# Designing a nanobody against a DUF2173 family protein

The target is a DUF2173 family protein from Pseudomonadota, possibly a single domain of it.

Target sequence: MSLKKILVLDGVMTVCRFRDDGVVMEAEGQLSPELMTRLAKFAQWYRRMVSGNTDLLSLFSQMRGWSPSQGWIVRGAETTVCSVGNTVCLVENADASLNQIMQALAEAAHE

Starting nanobody, numbered sequentially along the chain: EVQLVESGGGLVQAGGSLRLSCVASGIDFDDDGLAWYRQPPGNERDWVATIADDDPNYADSVKGRFTVSRDNAKNTLYLQMNSLEPEDTATYYCWDQDYLIWGQGTLVTVSS

The predicted pose of the binder on its target:
Amino acid sequence: MSLKKILVLDGVMTVCRFRDDGVVMEAEGQLSPELMTRLAKFAQWYRRMVSGNTDLLSLFSQMRGWSPSQGWIVRGAETTVCSVGNTVCLVENADASLNQIMQALAEAAHE
Amino acid sequence: EVQLVESGGGLVQAGGSLRLSCVASGIDFDDDGLAWYRQPPGNERDWVATIADDDPNYADSVKGRFTVSRDNAKNTLYLQMNSLEPEDTATYYCWDQDYLIWGQGTLVTVSS
Repeated sequence: MSLKKILVLDGVMTVCRFRDDGVVMEAEGQLSPELMTRLAKFAQWYRRMVSGNTDLLSLFSQMRGWSPSQGWIVRGAETTVCSVGNTVCLVENADASLNQIMQALAEAAHE
Repeated sequence: EVQLVESGGGLVQAGGSLRLSCVASGIDFDDDGLAWYRQPPGNERDWVATIADDDPNYADSVKGRFTVSRDNAKNTLYLQMNSLEPEDTATYYCWDQDYLIWGQGTLVTVSS
């Protein structure tokens, strides 16, 4: 799935695909390349942290389906960072449909 | 002092080819993630291509026409640009993702 299809969703400011080592391999949007690189490295680190804690979520909830993690969302006051797999985007909260965005990220991760 | 220096830009007719080079000094590229960006006149910088190790990736607008490669022995990143179109007119910049540094840029002008 092209990252341009994610970029056109309401609220999405930038989207990038990164390697497991945090190198940006594909990028769309107007965020500076420096900030895209920082976003990708944050996403790489955060994915590892989330993945390392899925057993705790399973134990707490007594539910399966947390391992492996299907993605994550960090919601700030004005912007949100969303990721599935090795695709991450930065989203402006006011206009966003997070369900649509997470579905699109999941399709990109499947590809 | 760390520098990336692009060269190889110029004026070329549509359908032509150019090869851009980016030479690093003060650092070694090693296994750094390297990219080319371009800034069309009056616009922001757009991603063109990335190479990590031997794994290149390209923007849809340049796939099949541009080839990114690296020669670590010469500490140089390359961009081979074929079948150039007027829409490829831009200043092309080398980007090292590990050191977060840019080159000065090299201008490519494609006339119709």

All structures and binding effects here are computed predictions, and none has been measured.

## Step 1: T50W

What happens when the binder's CDR2 takes the swap T50W?

Result: It comes out behind the starting design in the prediction. T50 rests against target M25, whereas the tryptophan variant finds no reliable pose. The large ring probably does not fit beside this target strand.

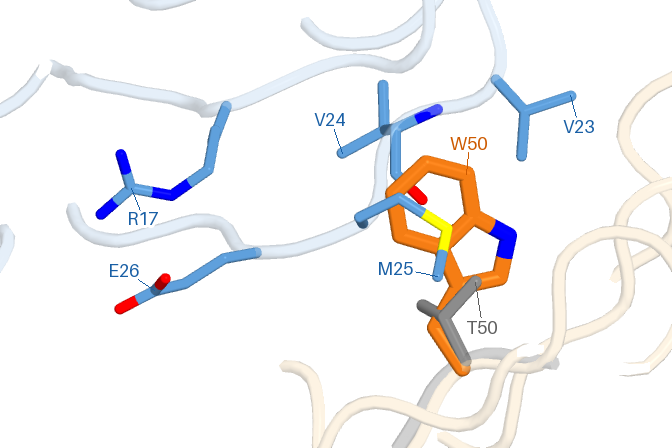
T50W laid onto the earlier pose near target V23 to E26, with the old side chain gray, the new one orange and target residues blue. In every panel, a dashed line is a polar contact in that particular model; the text counts only contacts that most of the models share.

## Step 2: Q97N

How does the shorter amide of Q97N fare in CDR3?

Result: The prediction puts it behind the incumbent, the best design so far. Q97 lies against target V23 and V24 and hydrogen-bonds to the V24 backbone. The variant cannot be placed confidently, perhaps because asparagine falls short of that backbone.

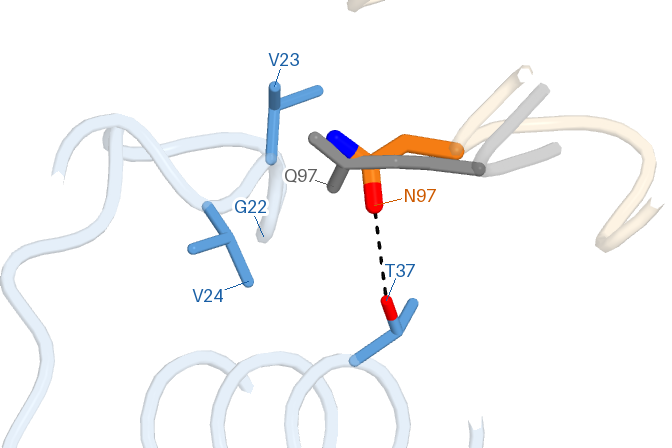
Q97N with target G22, V23, V24 and T37.

## Step 3: D54E

Does lengthening a CDR2 acid with D54E matter?

Result: The two come out level in the prediction, and D54 stays. Neither side chain keeps a steady hold on the target, which may explain the indifference.

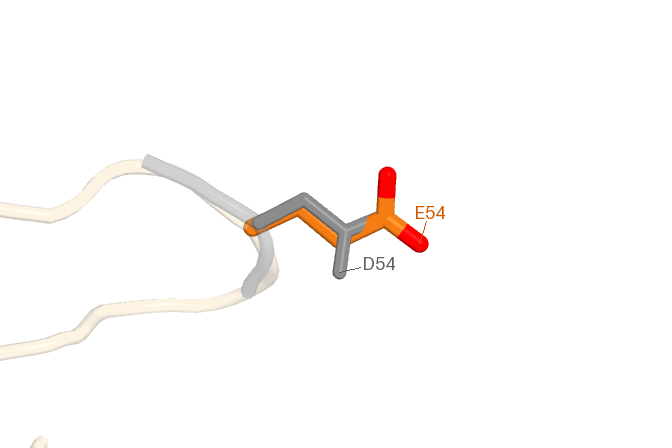
D54E, with no target residue near enough to draw.

## Step 4: A52I/D55W/N57Y

What do the bulkier residues of A52I/D55W/N57Y do to CDR2?

Result: This variant falls far behind in the prediction. In the incumbent, A52 sits against target R19 and V23, D55 grazes R19 and M25, and N57 touches M25 and hydrogen-bonds to its backbone. No dependable pose survives the swaps. Crowding is plausible, but this step cannot single out a cause.

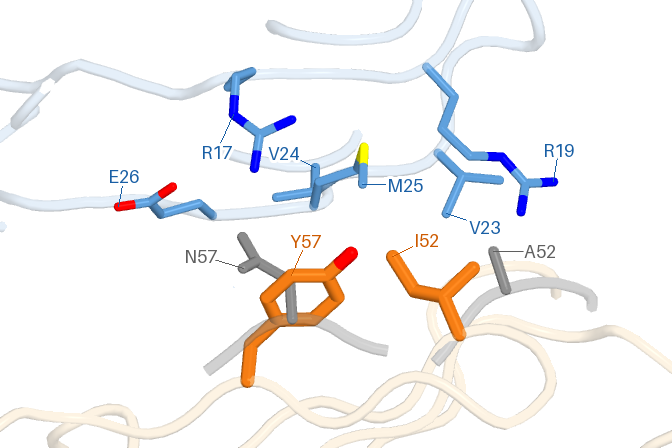
A52I and N57Y near target R19 and V23 to E26.

## Step 5: W95L

What follows from trading a CDR3 ring for a branched chain with W95L?

Result: The prediction shows no real change, so W95 stays. Tryptophan covers target P33 and E34 on a helix, while leucine only brushes T37. The ring's contacts appear dispensable here.

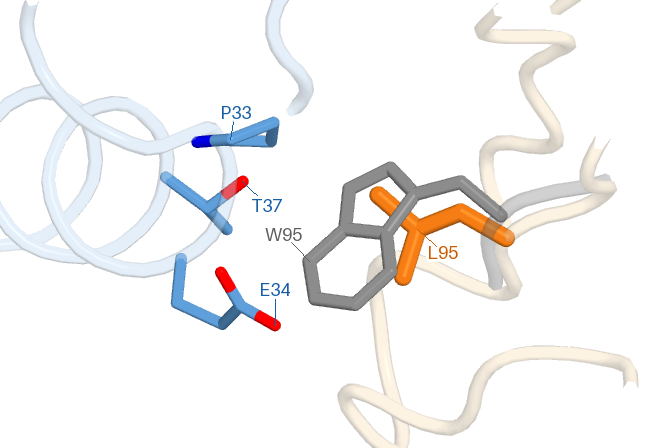
W95L with target P33, E34 and T37.

## Step 6: A52I

How does the CDR2 swap A52I do by itself?

Result: It lands behind the incumbent in the prediction. Alanine's methyl group nestles against target R19 and V23, and isoleucine leaves the pose uncertain, suggesting a tight space. The drop is smaller than in step 4, so one or both of the other swaps probably added to that loss.

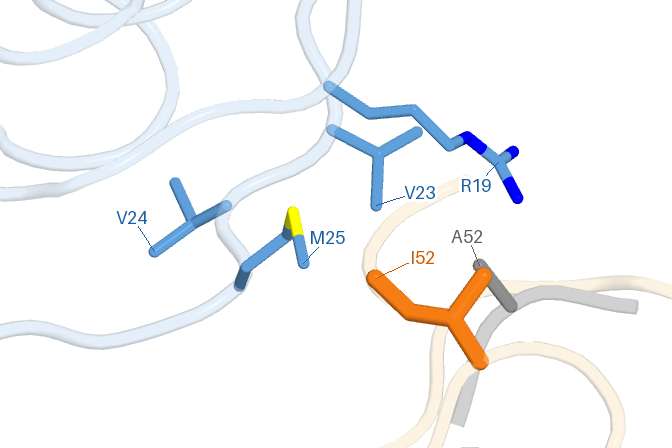
A52I with target R19, V23, V24 and M25.

## Step 7: P56T

What does replacing a CDR2 proline through P56T bring?

Result: The variant comes out far ahead in the prediction and becomes the incumbent. Both residues merely skim target M25, so the difference shows up elsewhere. Binder D55 gains a salt bridge to target R19, while framework R45 and W47 gain contact with target P33 and A27, respectively. Removing proline's backbone constraint may let the loop settle more favorably.

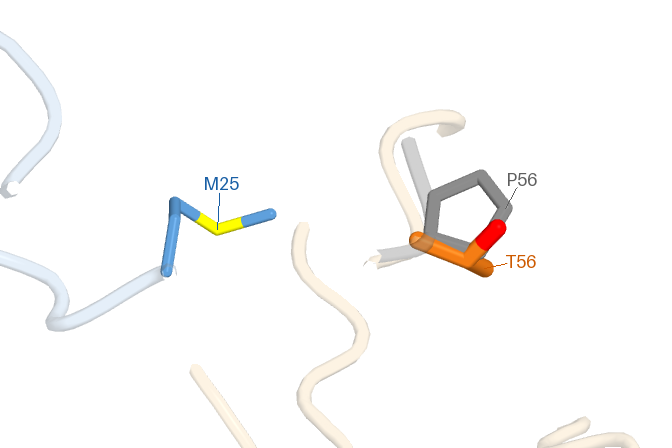
P56T beside target M25.

## Step 8: L100M

Does the more flexible side chain of L100M make a difference in CDR3?

Result: It draws level in the prediction, and L100 is kept. Leucine touches target T37, and methionine reaches R38 as well. Extra contact does not necessarily improve a design.

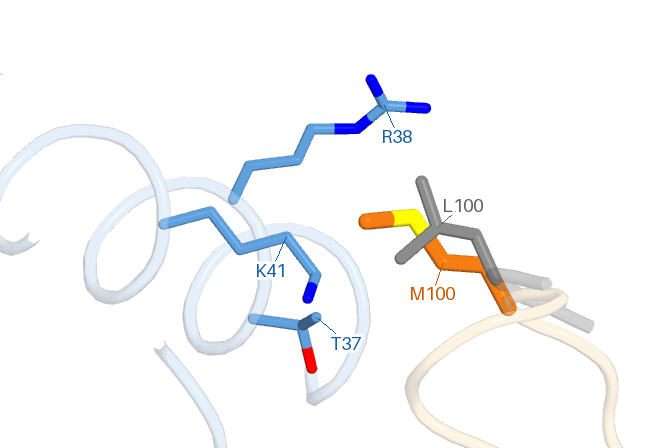
L100M with target T37, R38 and K41.

## Step 9: D55R

What is the effect of reversing a CDR2 charge with D55R?

Result: The prediction leaves it far behind. The salt bridge from D55 to target R19 disappears, and arginine only grazes R19 and M25. Binder W95 also loses touch with target T37. Replacing an attraction with neighboring positive charges is a likely reason for the drop.

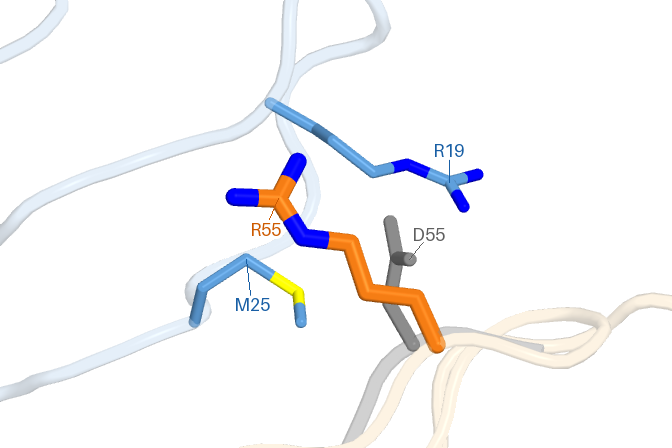
D55R with target R19 and M25.

## Step 10: D31N/D55Y/N57S

How does D31N/D55Y/N57S, spanning CDR1 and CDR2, compare?

Result: It comes out behind in the prediction. Binder position 31 has no stable contact either way, and S57 keeps asparagine's packing and backbone hydrogen bond at target M25. Y55, however, gives up the salt bridge to target R19.

Elsewhere, binder T50 shifts its hydrogen bond from the backbone of target V24 to that of M25, and binder D60 bonds to target S2. Binder R45 and W95 release target P33 and T37, respectively. The missing salt bridge is the natural suspect after step 9, though it is not isolated here.

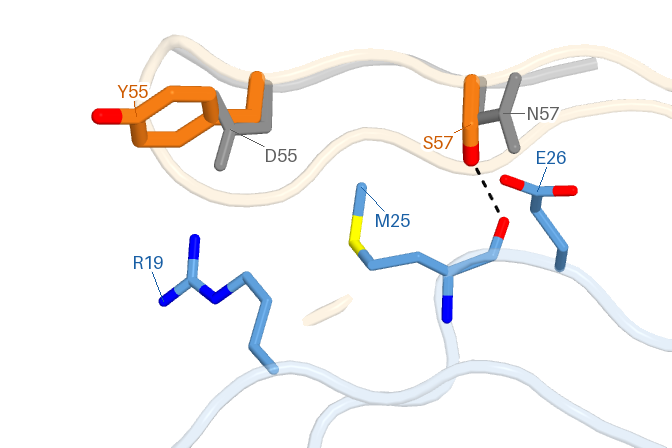
N57S and D55Y with target R19, M25 and E26.

## Step 11: T50S

Does removing a methyl group with T50S matter to CDR2?

Result: The prediction is about even, so T50 remains. Both residues touch target M25 and hydrogen-bond to the V24 backbone. A new salt bridge from binder D98 to target K41 brings no net gain. Taken with step 1, this suggests that a small hydroxyl-bearing residue suits the position.

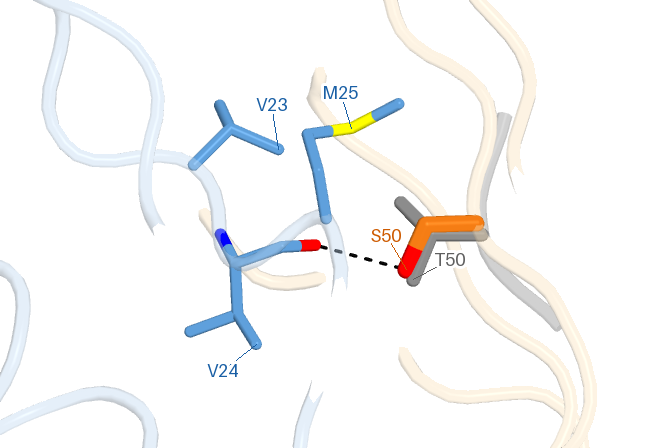
T50S with target V23, V24 and M25.

## Step 12: G33L/D53S/Q97T

What happens when G33L/D53S/Q97T alters all three CDRs?

Result: The variant ends up far behind in the prediction. In the incumbent, G33 just reaches target V23, D53 forms a salt bridge with target R19, and Q97 packs against V23 and V24 while bonding to the V24 backbone. The variant has no trustworthy pose. Added bulk, lost charge and shorter reach could each contribute.

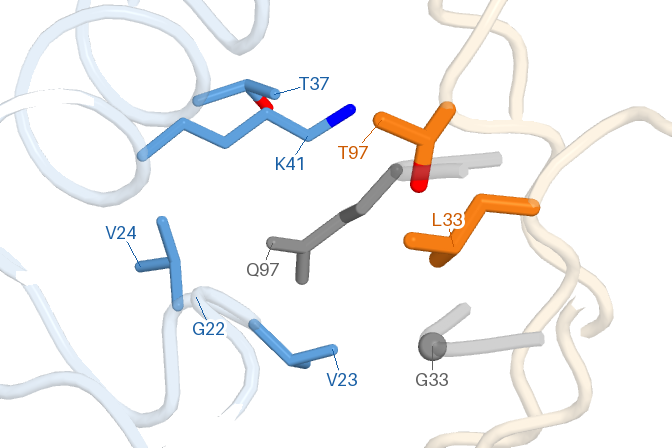
Q97T and G33L near target G22, V23, V24, T37 and K41.

## Step 13: N57A

How does CDR2 respond to losing an amide through N57A?

Result: This swap comes out ahead in the prediction and joins P56T in the incumbent. Alanine gives up the hydrogen bond to the target M25 backbone but lies against both M25 and E26. Binder T50 now bonds to that backbone instead of V24's, binder D55 leans on M25, and binder D60 bonds to target S2. Binder W95 loses its packing and hydrogen bond with target T37.

The smaller side chain may let CDR2 sit closer to the strand. The T50 and D60 changes also appeared in step 10, so they do not guarantee a gain.

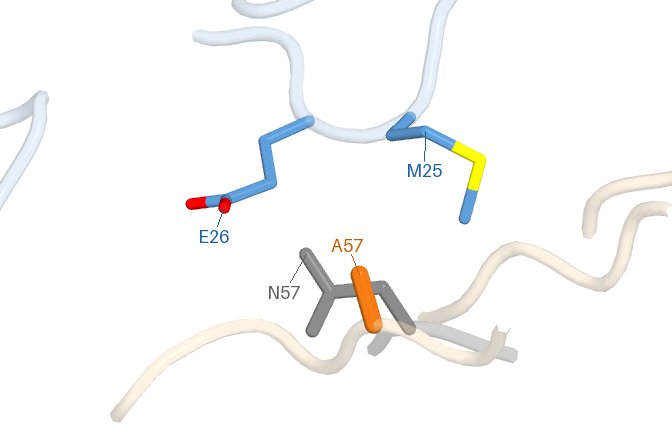
N57A with target M25 and E26.

## Step 14: D30K

What does the charge reversal D30K do in CDR1?

Result: Little moves in the prediction, and D30 stays. Neither residue engages the target steadily. Compared with step 9, this suggests that charge matters mainly where it has a partner.

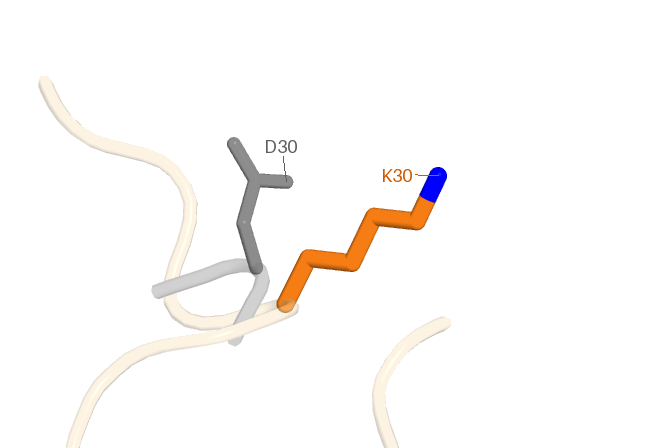
D30K, with no target residue within drawing range.

## Step 15: F29I/G33A/Y99T

How does F29I/G33A/Y99T fare across CDR1 and CDR3?

Result: It moves ahead in the prediction, and all three swaps enter the incumbent. Binder positions 29 and 99 make no lasting target contact before or after, and A33 skims target V23 as glycine did.

Binder Q97 gains contact with target T37, while binder W47 and A52 stop packing against target M25 and R19, respectively. Binder D53 also no longer sits close to the like-charged target D21. Reduced repulsion may help, but the contacts do not reveal which swap is responsible.

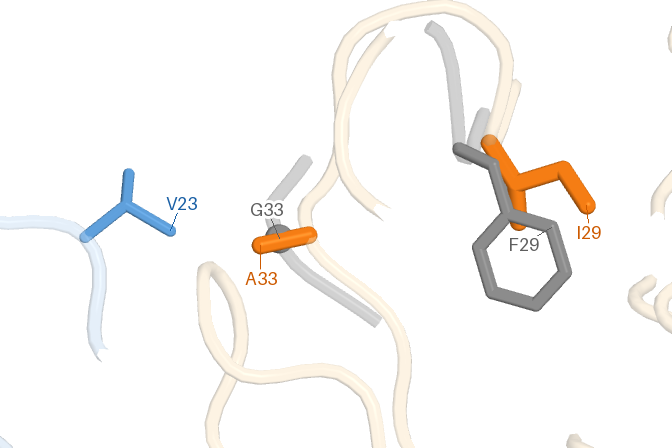
G33A and F29I, with target V23.

## Step 16: T50Y/D55F/L100V

What comes of T50Y/D55F/L100V in CDR2 and CDR3?

Result: The prediction places it far behind, and the incumbent stands. The binder adopts a different pose. T50's packing and backbone bond at target M25 give way to Y50 bonding to the V24 backbone and touching P33 and M36. Binder F55 lies along target M25, E26 and A27 without the R19 salt bridge, and V100 loses leucine's contact with target E34. Bulk at 50 and lost charge at 55 echo earlier setbacks, though their effects cannot be separated here.

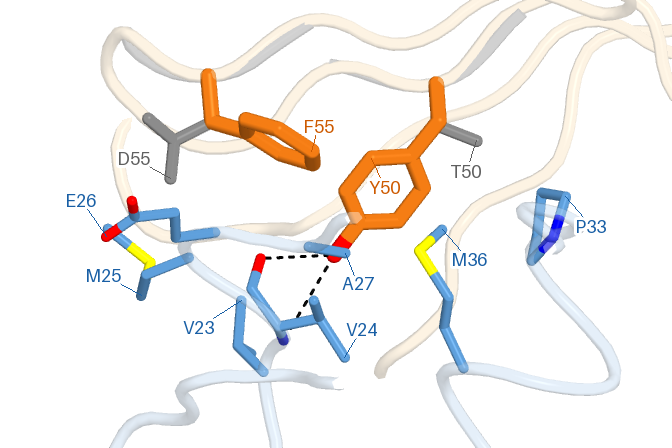
D55F and T50Y, with the old binder laid onto the new pose, near target V23 to A27, P33 and M36.

## What this target wants

The best design comes from step 15 and carries F29I/G33A/P56T/N57A/Y99T. It comes out far ahead of the start in the prediction, with a confidently modelled interface.

Final sequence: EVQLVESGGGLVQAGGSLRLSCVASGIDIDDDALAWYRQPPGNERDWVATIADDDTAYADSVKGRFTVSRDNAKNTLYLQMNSLEPEDTATYYCWDQDTLIWGQGTLVTVSS

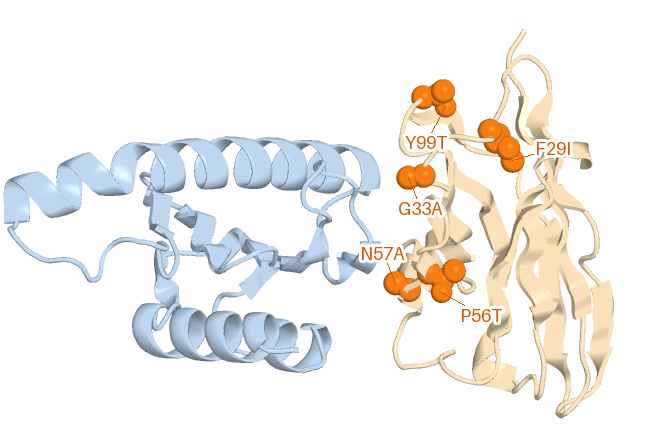
The final complex, with the target pale blue, the binder pale orange and side chains that differ from the start as orange spheres.

The predictions favor a compact CDR2 against the target's M25 strand: threonine or serine at binder position 50 to bond with the backbone, alanine at 52 and 57, and threonine over proline at 56. They also favor acids facing target R19. Binder D53 and D55 both form salt bridges there, though only D55 is tested alone.

In CDR3, glutamine at 97 is preferred, apparently for its reach to the target V24 backbone. Binder Y37, W95, L100 and W102 cover the target helix at P33 and E34, where earlier designs tolerate leucine at 95 or methionine at 100. Binder W47 rests on target E26 and A27, and binder D60 bonds to target S2.

The predictions argue against bulk at binder positions 50 and 52, a shortened side chain at 97, and loss of the negative charge at 55, especially its reversal.